A tryptophan flanked by arginines marks the binding site on the target, a YraN family protein from Senegalimassilia.

Target sequence: MVGIDTQHEAEGIAARFLTRHGYEIIARRWRCPSGTADIIARDSEELVFAGVAASRKAHPAARPVDSEKRARLESVAAAFTSRYDAECIPFRFDVVSVVIYDGSDRAMIRHHINALG

Starting nanobody: QVQLQESGGGLVQAGGSLRLSCTYSGQTFGYHYMGWFRQAPGKERETVATIFRVFRSTQYADAVKGRFTISRDNAKDTVYLEMNSLKPEDTAVYYCASMILYENELTPLNWGQGTQVTVSS

Modelled complex:
Amino acid sequence: MVGIDTQHEAEGIAARFLTRHGYEIIARRWRCPSGTADIIARDSEELVFAGVAASRKAHPAARPVDSEKRARLESVAAAFTSRYDAECIPFRFDVVSVVIYDGSDRAMIRHHINALG
Amino acid sequence: QVQLQESGGGLVQAGGSLRLSCTYSGQTFGYHYMGWFRQAPGKERETVATIFRVFRSTQYADAVKGRFTISRDNAKDTVYLEMNSLKPEDTAVYYCASMILYENELTPLNWGQGTQVTVSS
């Protein structure tokens, strides 16, 4: 588990990465009773709920998503789309893995499109 | 880089009308929340109106409801503020801003340089 400063740094890196790749950032750290969406973005087709997986280790920060985590993320997406009258807009779940190396200005970024389904 | 440029300010008599324009340049203008803000001398900058392209949502400050209308023309990358029935208390520098939802609050990202609106009695 990484510290909150590392997670927040990774979220910033991920948001800039998505912006460079043509996504429009709509929300960051959006909260509801079911949980938090790290980044909510849009491409030309869909809303993208992007989870940020931060790490300071050299290993990839990839993890399988179990059924409970998927249900929680679906509840967060439902809350967001209901709150902002966006139920008619298709959405997907992505993961952005960010490895931050101490003493370096570089990060390793992997974008897993449609990682939950 | 997002650049915002306001225009349309000026001097107008009370009861008159003005239309402010805000033209964005850059990559992502037109998909964020956009807003008009104003700052009168000696006061804090306050929200006047917000609009969100994708969700067709608008909100207005109580002081301007029924008199001001925010709208957008996505083909021109422009947001407008139609100001009708202007009052001397509407005198302020008006700013355009792009915003995102950060921790559930609309948070300005980029600001224009502002345009002066002066309403004489």

Numbering runs sequentially along each chain. All structures are computed, and every effect comes from comparing predicted interfaces rather than from measurement. Each variant alters three nanobody residues in the best design so far, so its outcome belongs to the trio.

## Variant 1

Q27E/Y102L/N104G alters CDR1's Gln27, which grazes the target's Thr19, and two CDR3 residues: Tyr102 contacts target Arg28 and Arg29, and Asn104 contacts target Trp30 and Arg31. Computed binding drops sharply. No reliable pose emerges, perhaps because leucine and glycine cannot supply the original side-chain hydrogen bonds.

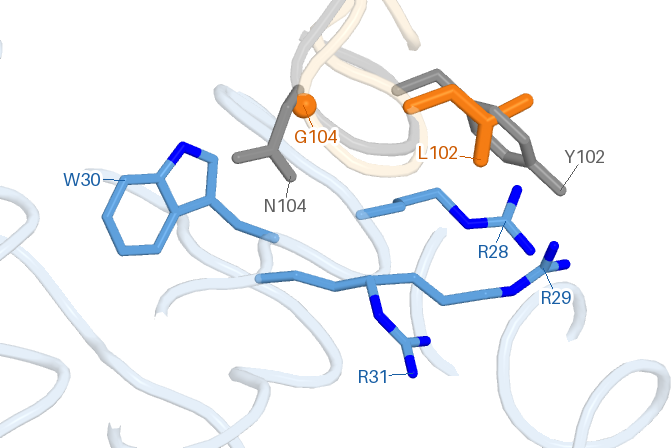
N104G and Y102L near target Arg28 through Arg31, with old side chains gray, new ones orange and target residues blue. Only one of the repeated predictions is pictured each time, with dashes for its possible hydrogen bonds; some don't hold up in repeat predictions, and the text doesn't count them.

## Variant 2

In H32D/V54T/L101F, His32 contacts target Glu24, Val54 of CDR2 meets target Arg42, and Leu101 pairs its backbone with target Ile26 and Arg28. The variant underperforms in silico. Phe101 preserves that pairing, but Asp32 brings negative charge near Glu24, a plausible source of repulsion.

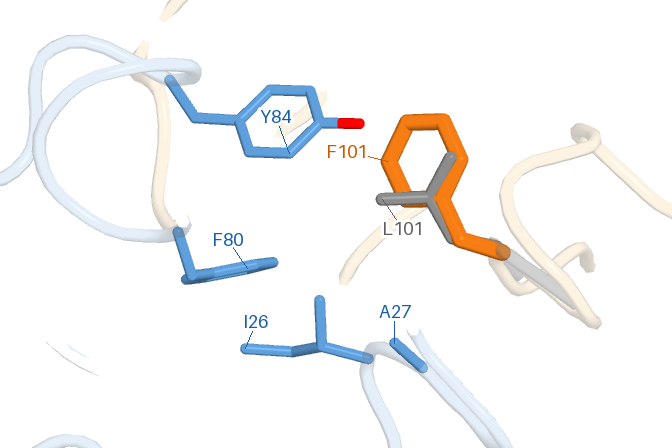
L101F among target Ile26, Ala27, Phe80 and Tyr84.

## Variant 3

Y31I/H32F/M99L replaces two CDR1 residues that contact target Glu24, plus Met99, which has no steady partner. Computed binding is essentially unchanged, and the starting design stays. Both hydrogen bonds to Glu24 survive, probably because they involve backbone, while Phe32 now packs against target Ile26.

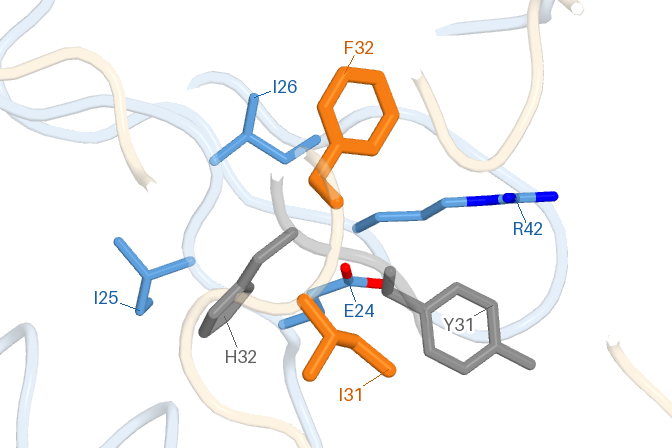
H32F and Y31I near target Glu24 and Ile26.

## Variant 4

T28V/F55Y/L101M changes the unengaged Thr28, the backbone-paired Leu101, and Phe55, which rests on target Ala86 and Ile89. It is predicted to diminish binding. Tyr55 reaches more residues, but hydrogen bonds from position 101 to target Ile26 and from His32 to target Glu24 disappear, possibly outweighing that gain.

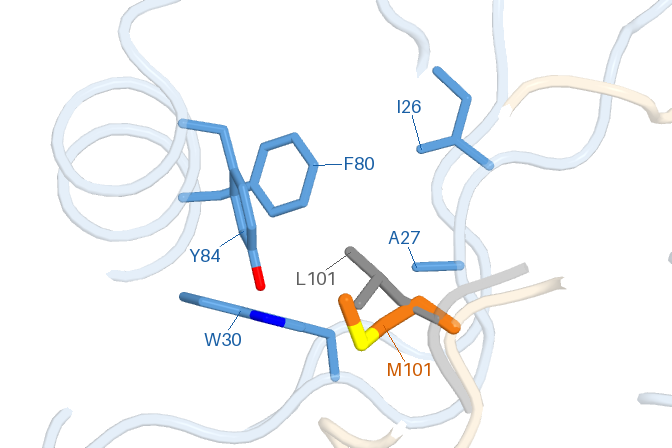
L101M beside target Ala27, Trp30 and Tyr84.

## Variant 5

G30Q/F55W/Y102S involves Gly30, which brushes target Glu24, along with Phe55 on target Ala86 and Ile89 and Tyr102 on target Arg28 and Arg29. Computed binding goes down. Trp55 adds a hydrogen bond to the backbone of target Tyr84, yet Ser102 seems too short to replace tyrosine, and Leu101 loses its bond to target Ile26.

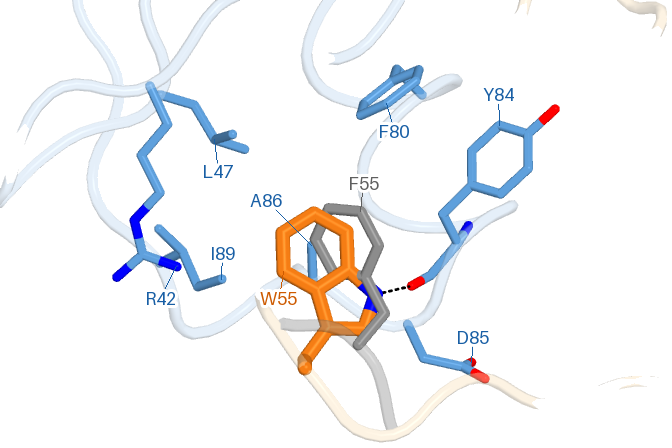
F55W near target Leu47, Tyr84, Ala86 and Ile89.

## Variant 6

T28L/F52W/L101P changes the contact-free Thr28 and two residues that meet target Ile26, Phe52 and Leu101. This combination underperforms badly in silico. Trp52 contacts target Tyr84 instead, and Pro101 loses the bond to Ile26. Proline has no backbone NH to donate, which likely contributes.

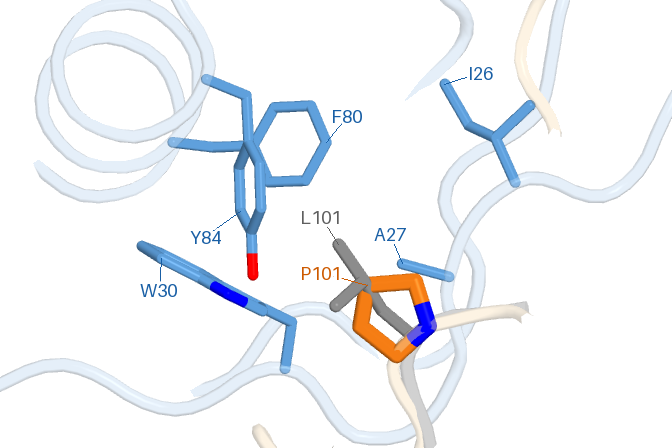
L101P near target Ile26, Ala27 and Tyr84.

## Variant 7

T28I/I100D/L101N alters Thr28 again, with Ile100, which packs on target Ile26 and Arg28, and Leu101, which packs on target Ala27 and Tyr84. Computed binding falls. Asp100 forms a salt bridge with Arg28, but the pair gives up Ile26 and Tyr84, suggesting that polar groups suit this greasy patch poorly.

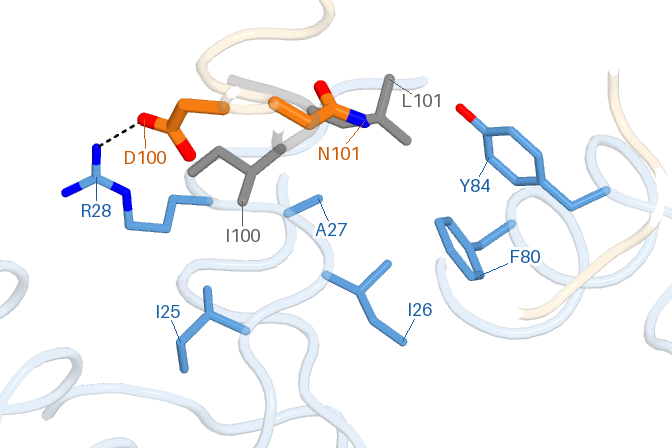
L101N and I100D along target Ile25 through Arg28.

## Variant 8

Y31W/F55Y/N104D spans all three loops: Tyr31 contacts target Glu24, Phe55 target Ala86 and Ile89, and Asn104 the backbone of target Arg31. It is predicted to diminish binding greatly. With no dependable pose the cause is uncertain, though aspartate lacks asparagine's hydrogen-bond donor.

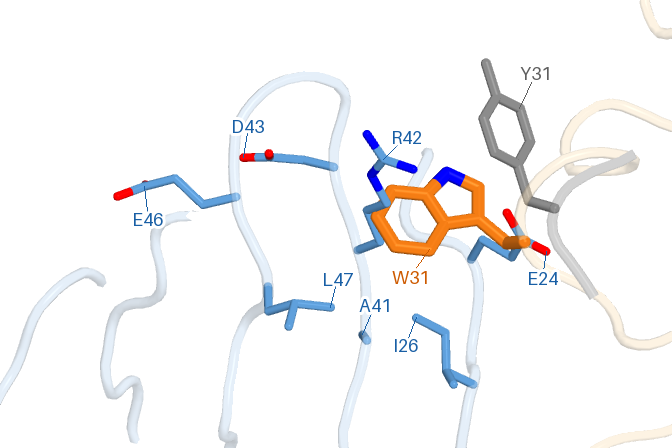
Y31W near target Glu24 and Arg42, laid onto the earlier design's pose.

## Variant 9

F55V/L101I/N104Q shrinks Phe55, which lies on target Ile89, and conservatively replaces Leu101 and Asn104, which pack on target Tyr84 and Trp30 respectively. The variant underperforms in silico. Ile101 keeps its backbone bonds, but Val55 leaves Ile89 and Gln104 leaves Trp30, so poorer packing may be responsible.

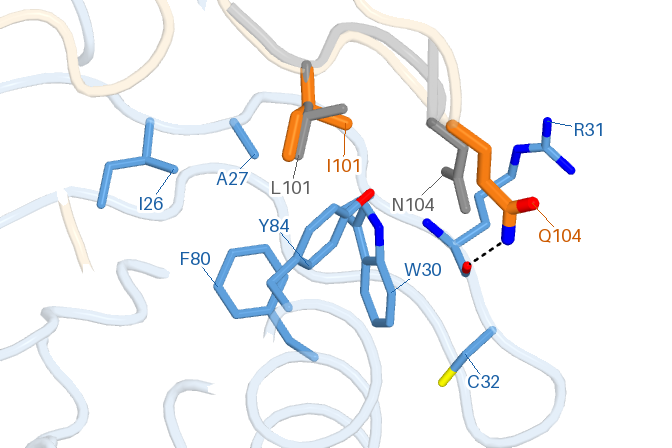
L101I and N104Q near target Ala27, Trp30, Arg31 and Phe80.

## Variant 10

F52N/I100K/N104F replaces Phe52 and Ile100, both on target Ile26, and Asn104 beside target Trp30. Computed binding plunges. No pose is trustworthy, but a lysine near target Arg28 could be repelled, and phenylalanine cannot make asparagine's side-chain hydrogen bonds.

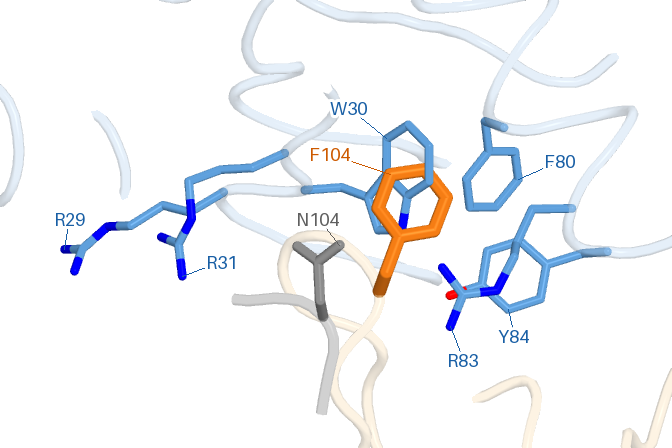
N104F near target Trp30 and Arg31, laid onto the earlier design's pose.

## Variant 11

G30R/E103A/N104L changes Gly30 near target Glu24, Asn104 against target Trp30, and Glu103, which forms salt bridges with target Arg29 and Arg31. The trio is predicted to diminish binding severely. The pose is unresolved; stripping polar partners from this arginine-rich stretch is a likely cause.

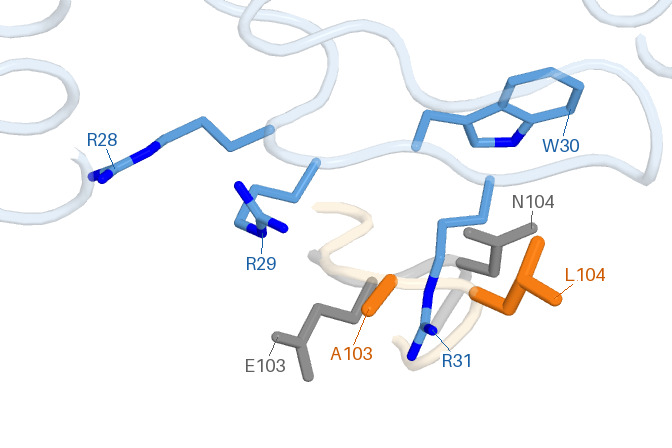
E103A and N104L beside target Arg28 through Arg31.

## Variant 12

H32F/F52L/V54E replaces His32 on target Glu24, Phe52 on target Ile26 and Val54 on target Arg42. It outperforms the starting design in silico, and all three substitutions carry forward. Phe32 packs on Ile26, Leu52 only grazes target Tyr84, and Glu54 forms a salt bridge with Arg42. The nanobody's Phe29 also gains contacts with Glu24 and Arg42. Since H32F appeared in a neutral variant earlier, the new charge pair is a plausible contributor.

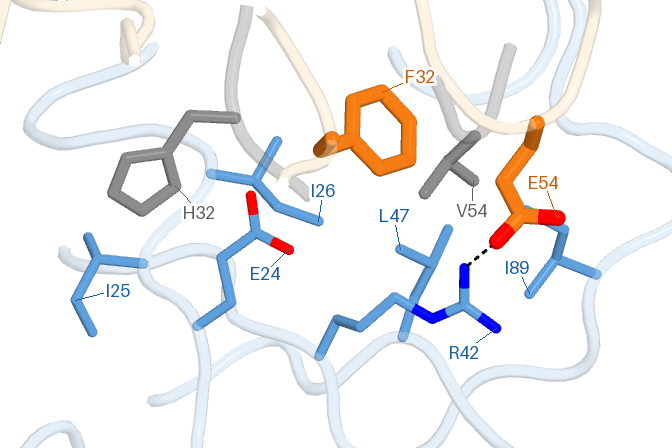
H32F and V54E near target Glu24, Ile26, Arg42 and Ile89.

## Variant 13

F29S/E54F/M99L alters the unengaged Met99, the salt-bridging Glu54, and Phe29, which covers target Glu24 and Arg42 through Ser44. Computed binding declines against the new best design. Ser29 makes no steady contact, and Phe54 packs on Arg42 without pairing its charge. Both losses probably matter.

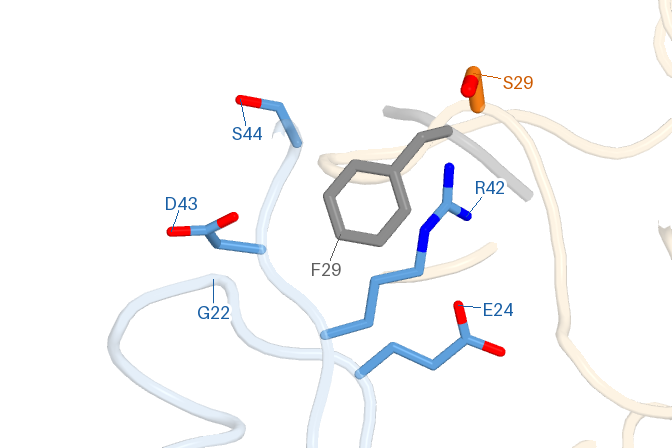
F29S near target Glu24, Arg42, Asp43 and Ser44.

## Variant 14

F32L/E54D/F55M changes Phe32 on target Ile26, Glu54 on target Arg42, and Phe55 on target Asp85 and Ala86. It is predicted to diminish binding. All those contacts vanish. Aspartate retains the charge but, one carbon shorter, may not reach Arg42.

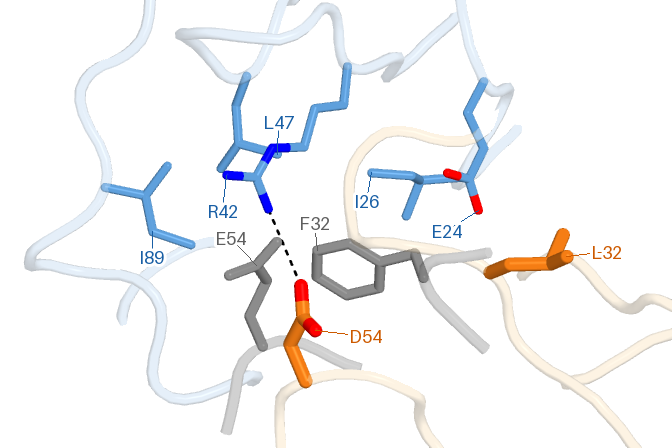
F32L and E54D near target Ile26, Arg42 and Ile89.

## Variant 15

F29E/Y31A/F32L removes three CDR1 rings that pack around target Glu24, Ile26 and Arg42. Computed binding goes down steeply. Ala31 and Leu32 make backbone hydrogen bonds to Glu24, but Glu29 scarcely touches that like-charged residue. Lost aromatic surface is the likely cost.

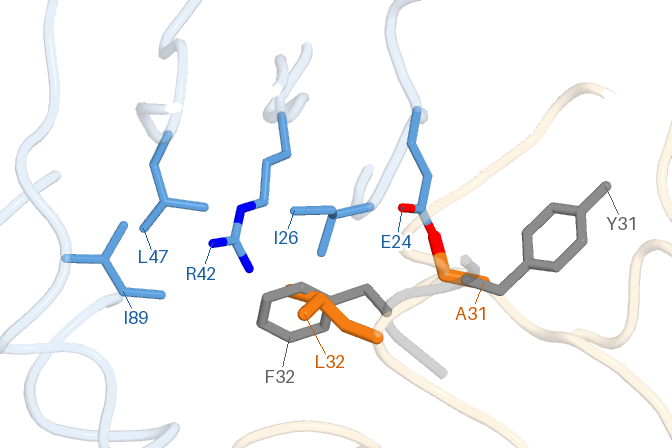
F32L and Y31A near target Glu24 and Ile26.

## Variant 16

F55I/I100F/N104K replaces Phe55 on target Asp85 and Ala86, Ile100 on target Ile26 and Arg28, and Asn104 on target Trp30 and Arg31. The variant underperforms by a wide margin in silico. Phe100 spreads along the strand, but Ile55 disengages and Glu54 loses its salt bridge. Lys104 barely meets Arg31, possibly through repulsion.

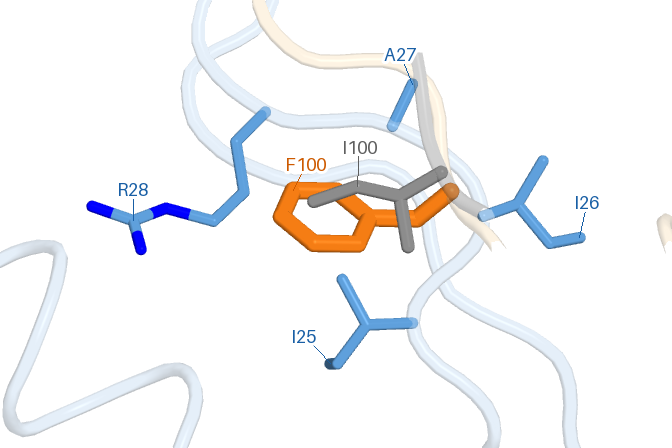
I100F along target Ile25 through Arg28.

## Variant 17

F32Y/F55W/Y102E exchanges three aromatics: Phe32 on target Ile26, Phe55 on target Asp85 and Ala86, and Tyr102 on target Arg28 and Arg29. Computed binding decreases. Tyr32 holds its contacts, but Trp55 has no steady partner and Glu102 only skims Arg28. Opposite charge apparently cannot stand in for the ring.

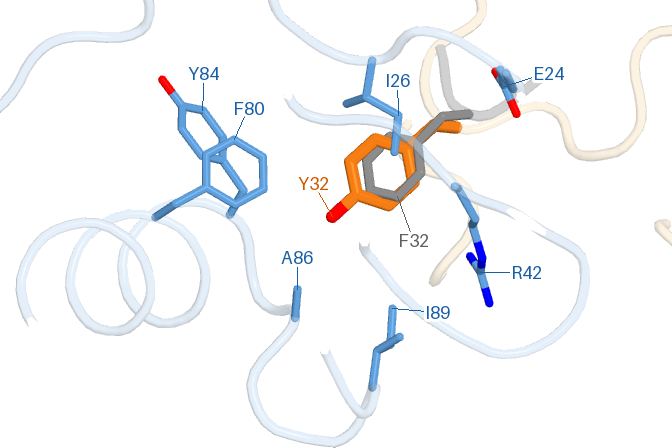
F32Y near target Glu24, Ile26 and Tyr84.

## Variant 18

T28S/L52F/L106W changes Leu52, which grazes target Tyr84, and Thr28 and CDR3's Leu106, neither steadily engaged. It is predicted to boost binding and becomes the best design so far. Trp106 and the restored Phe52 both pack on Tyr84, plausibly forming an aromatic cluster. The nanobody's Ser57 gains a hydrogen bond to target Asp85, while its Ser28 remains unengaged.

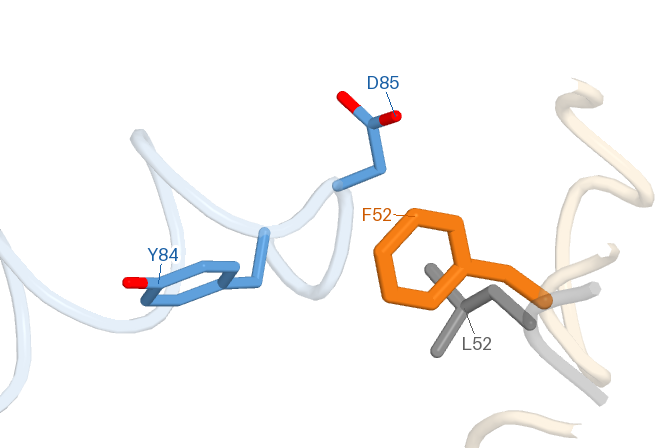
L52F beside target Tyr84 and Asp85.

## Variant 19

Q27G/E54G/Y102P replaces Gln27 on target Glu24, Glu54 on target Arg42, and Tyr102 on target Arg28 and Arg29. Computed binding collapses. No credible pose remains, but glycine cannot form the salt bridge, and proline may distort the paired CDR3 backbone.

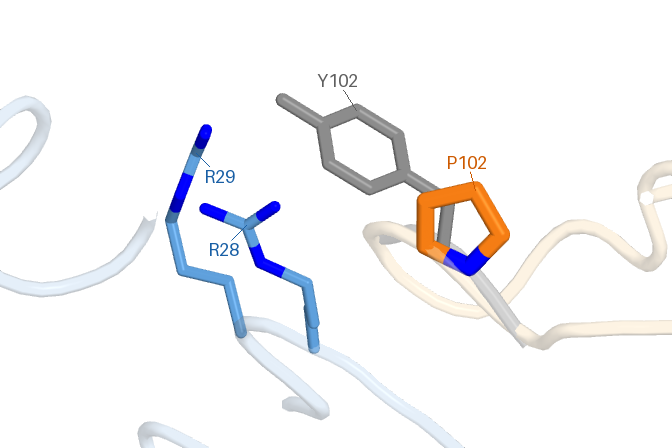
Y102P beside target Arg28 and Arg29.

## What the target wants

Variant 18 is the best design overall. It carries T28S/H32F/V54E/L106W and far outperforms the starting nanobody in silico, with a confidently modelled interface.

Final sequence: QVQLQESGGGLVQAGGSLRLSCTYSGQSFGYFYMGWFRQAPGKERETVATIFREFRSTQYADAVKGRFTISRDNAKDTVYLEMNSLKPEDTAVYYCASMILYENEWTPLNWGQGTQVTVSS

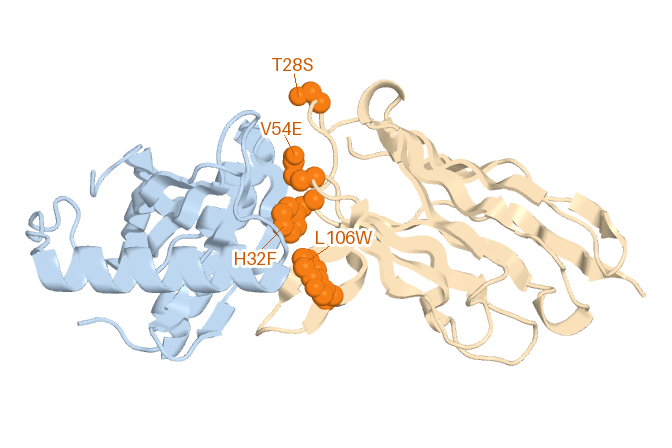
The final complex, with the target pale blue, the nanobody pale orange and side chains that differ from the start as orange spheres.

The predictions favor a CDR3 whose backbone, at Leu101 and Glu103, pairs with target Ile26 and Arg28. They favor hydrophobic side chains at nanobody positions 100 and 101, tyrosine at 102 against target Arg28, glutamate at 103 for target Arg29, and asparagine at 104 for target Trp30 and Arg31. Every variant altering positions 100 through 104 fares worse, although none isolates one substitution.

Elsewhere, the models prefer rings at nanobody positions 32, 52 and 106 around target Tyr84, at 29 and 31 over target Glu24, and phenylalanine at 55 against target Ala86. Glutamate at 54 supplies the charge and reach for target Arg42. The predictions argue against acids in CDR1 near Glu24, lysines facing the target's arginines, proline in the paired CDR3 segment, and trading well-packed rings for small side chains.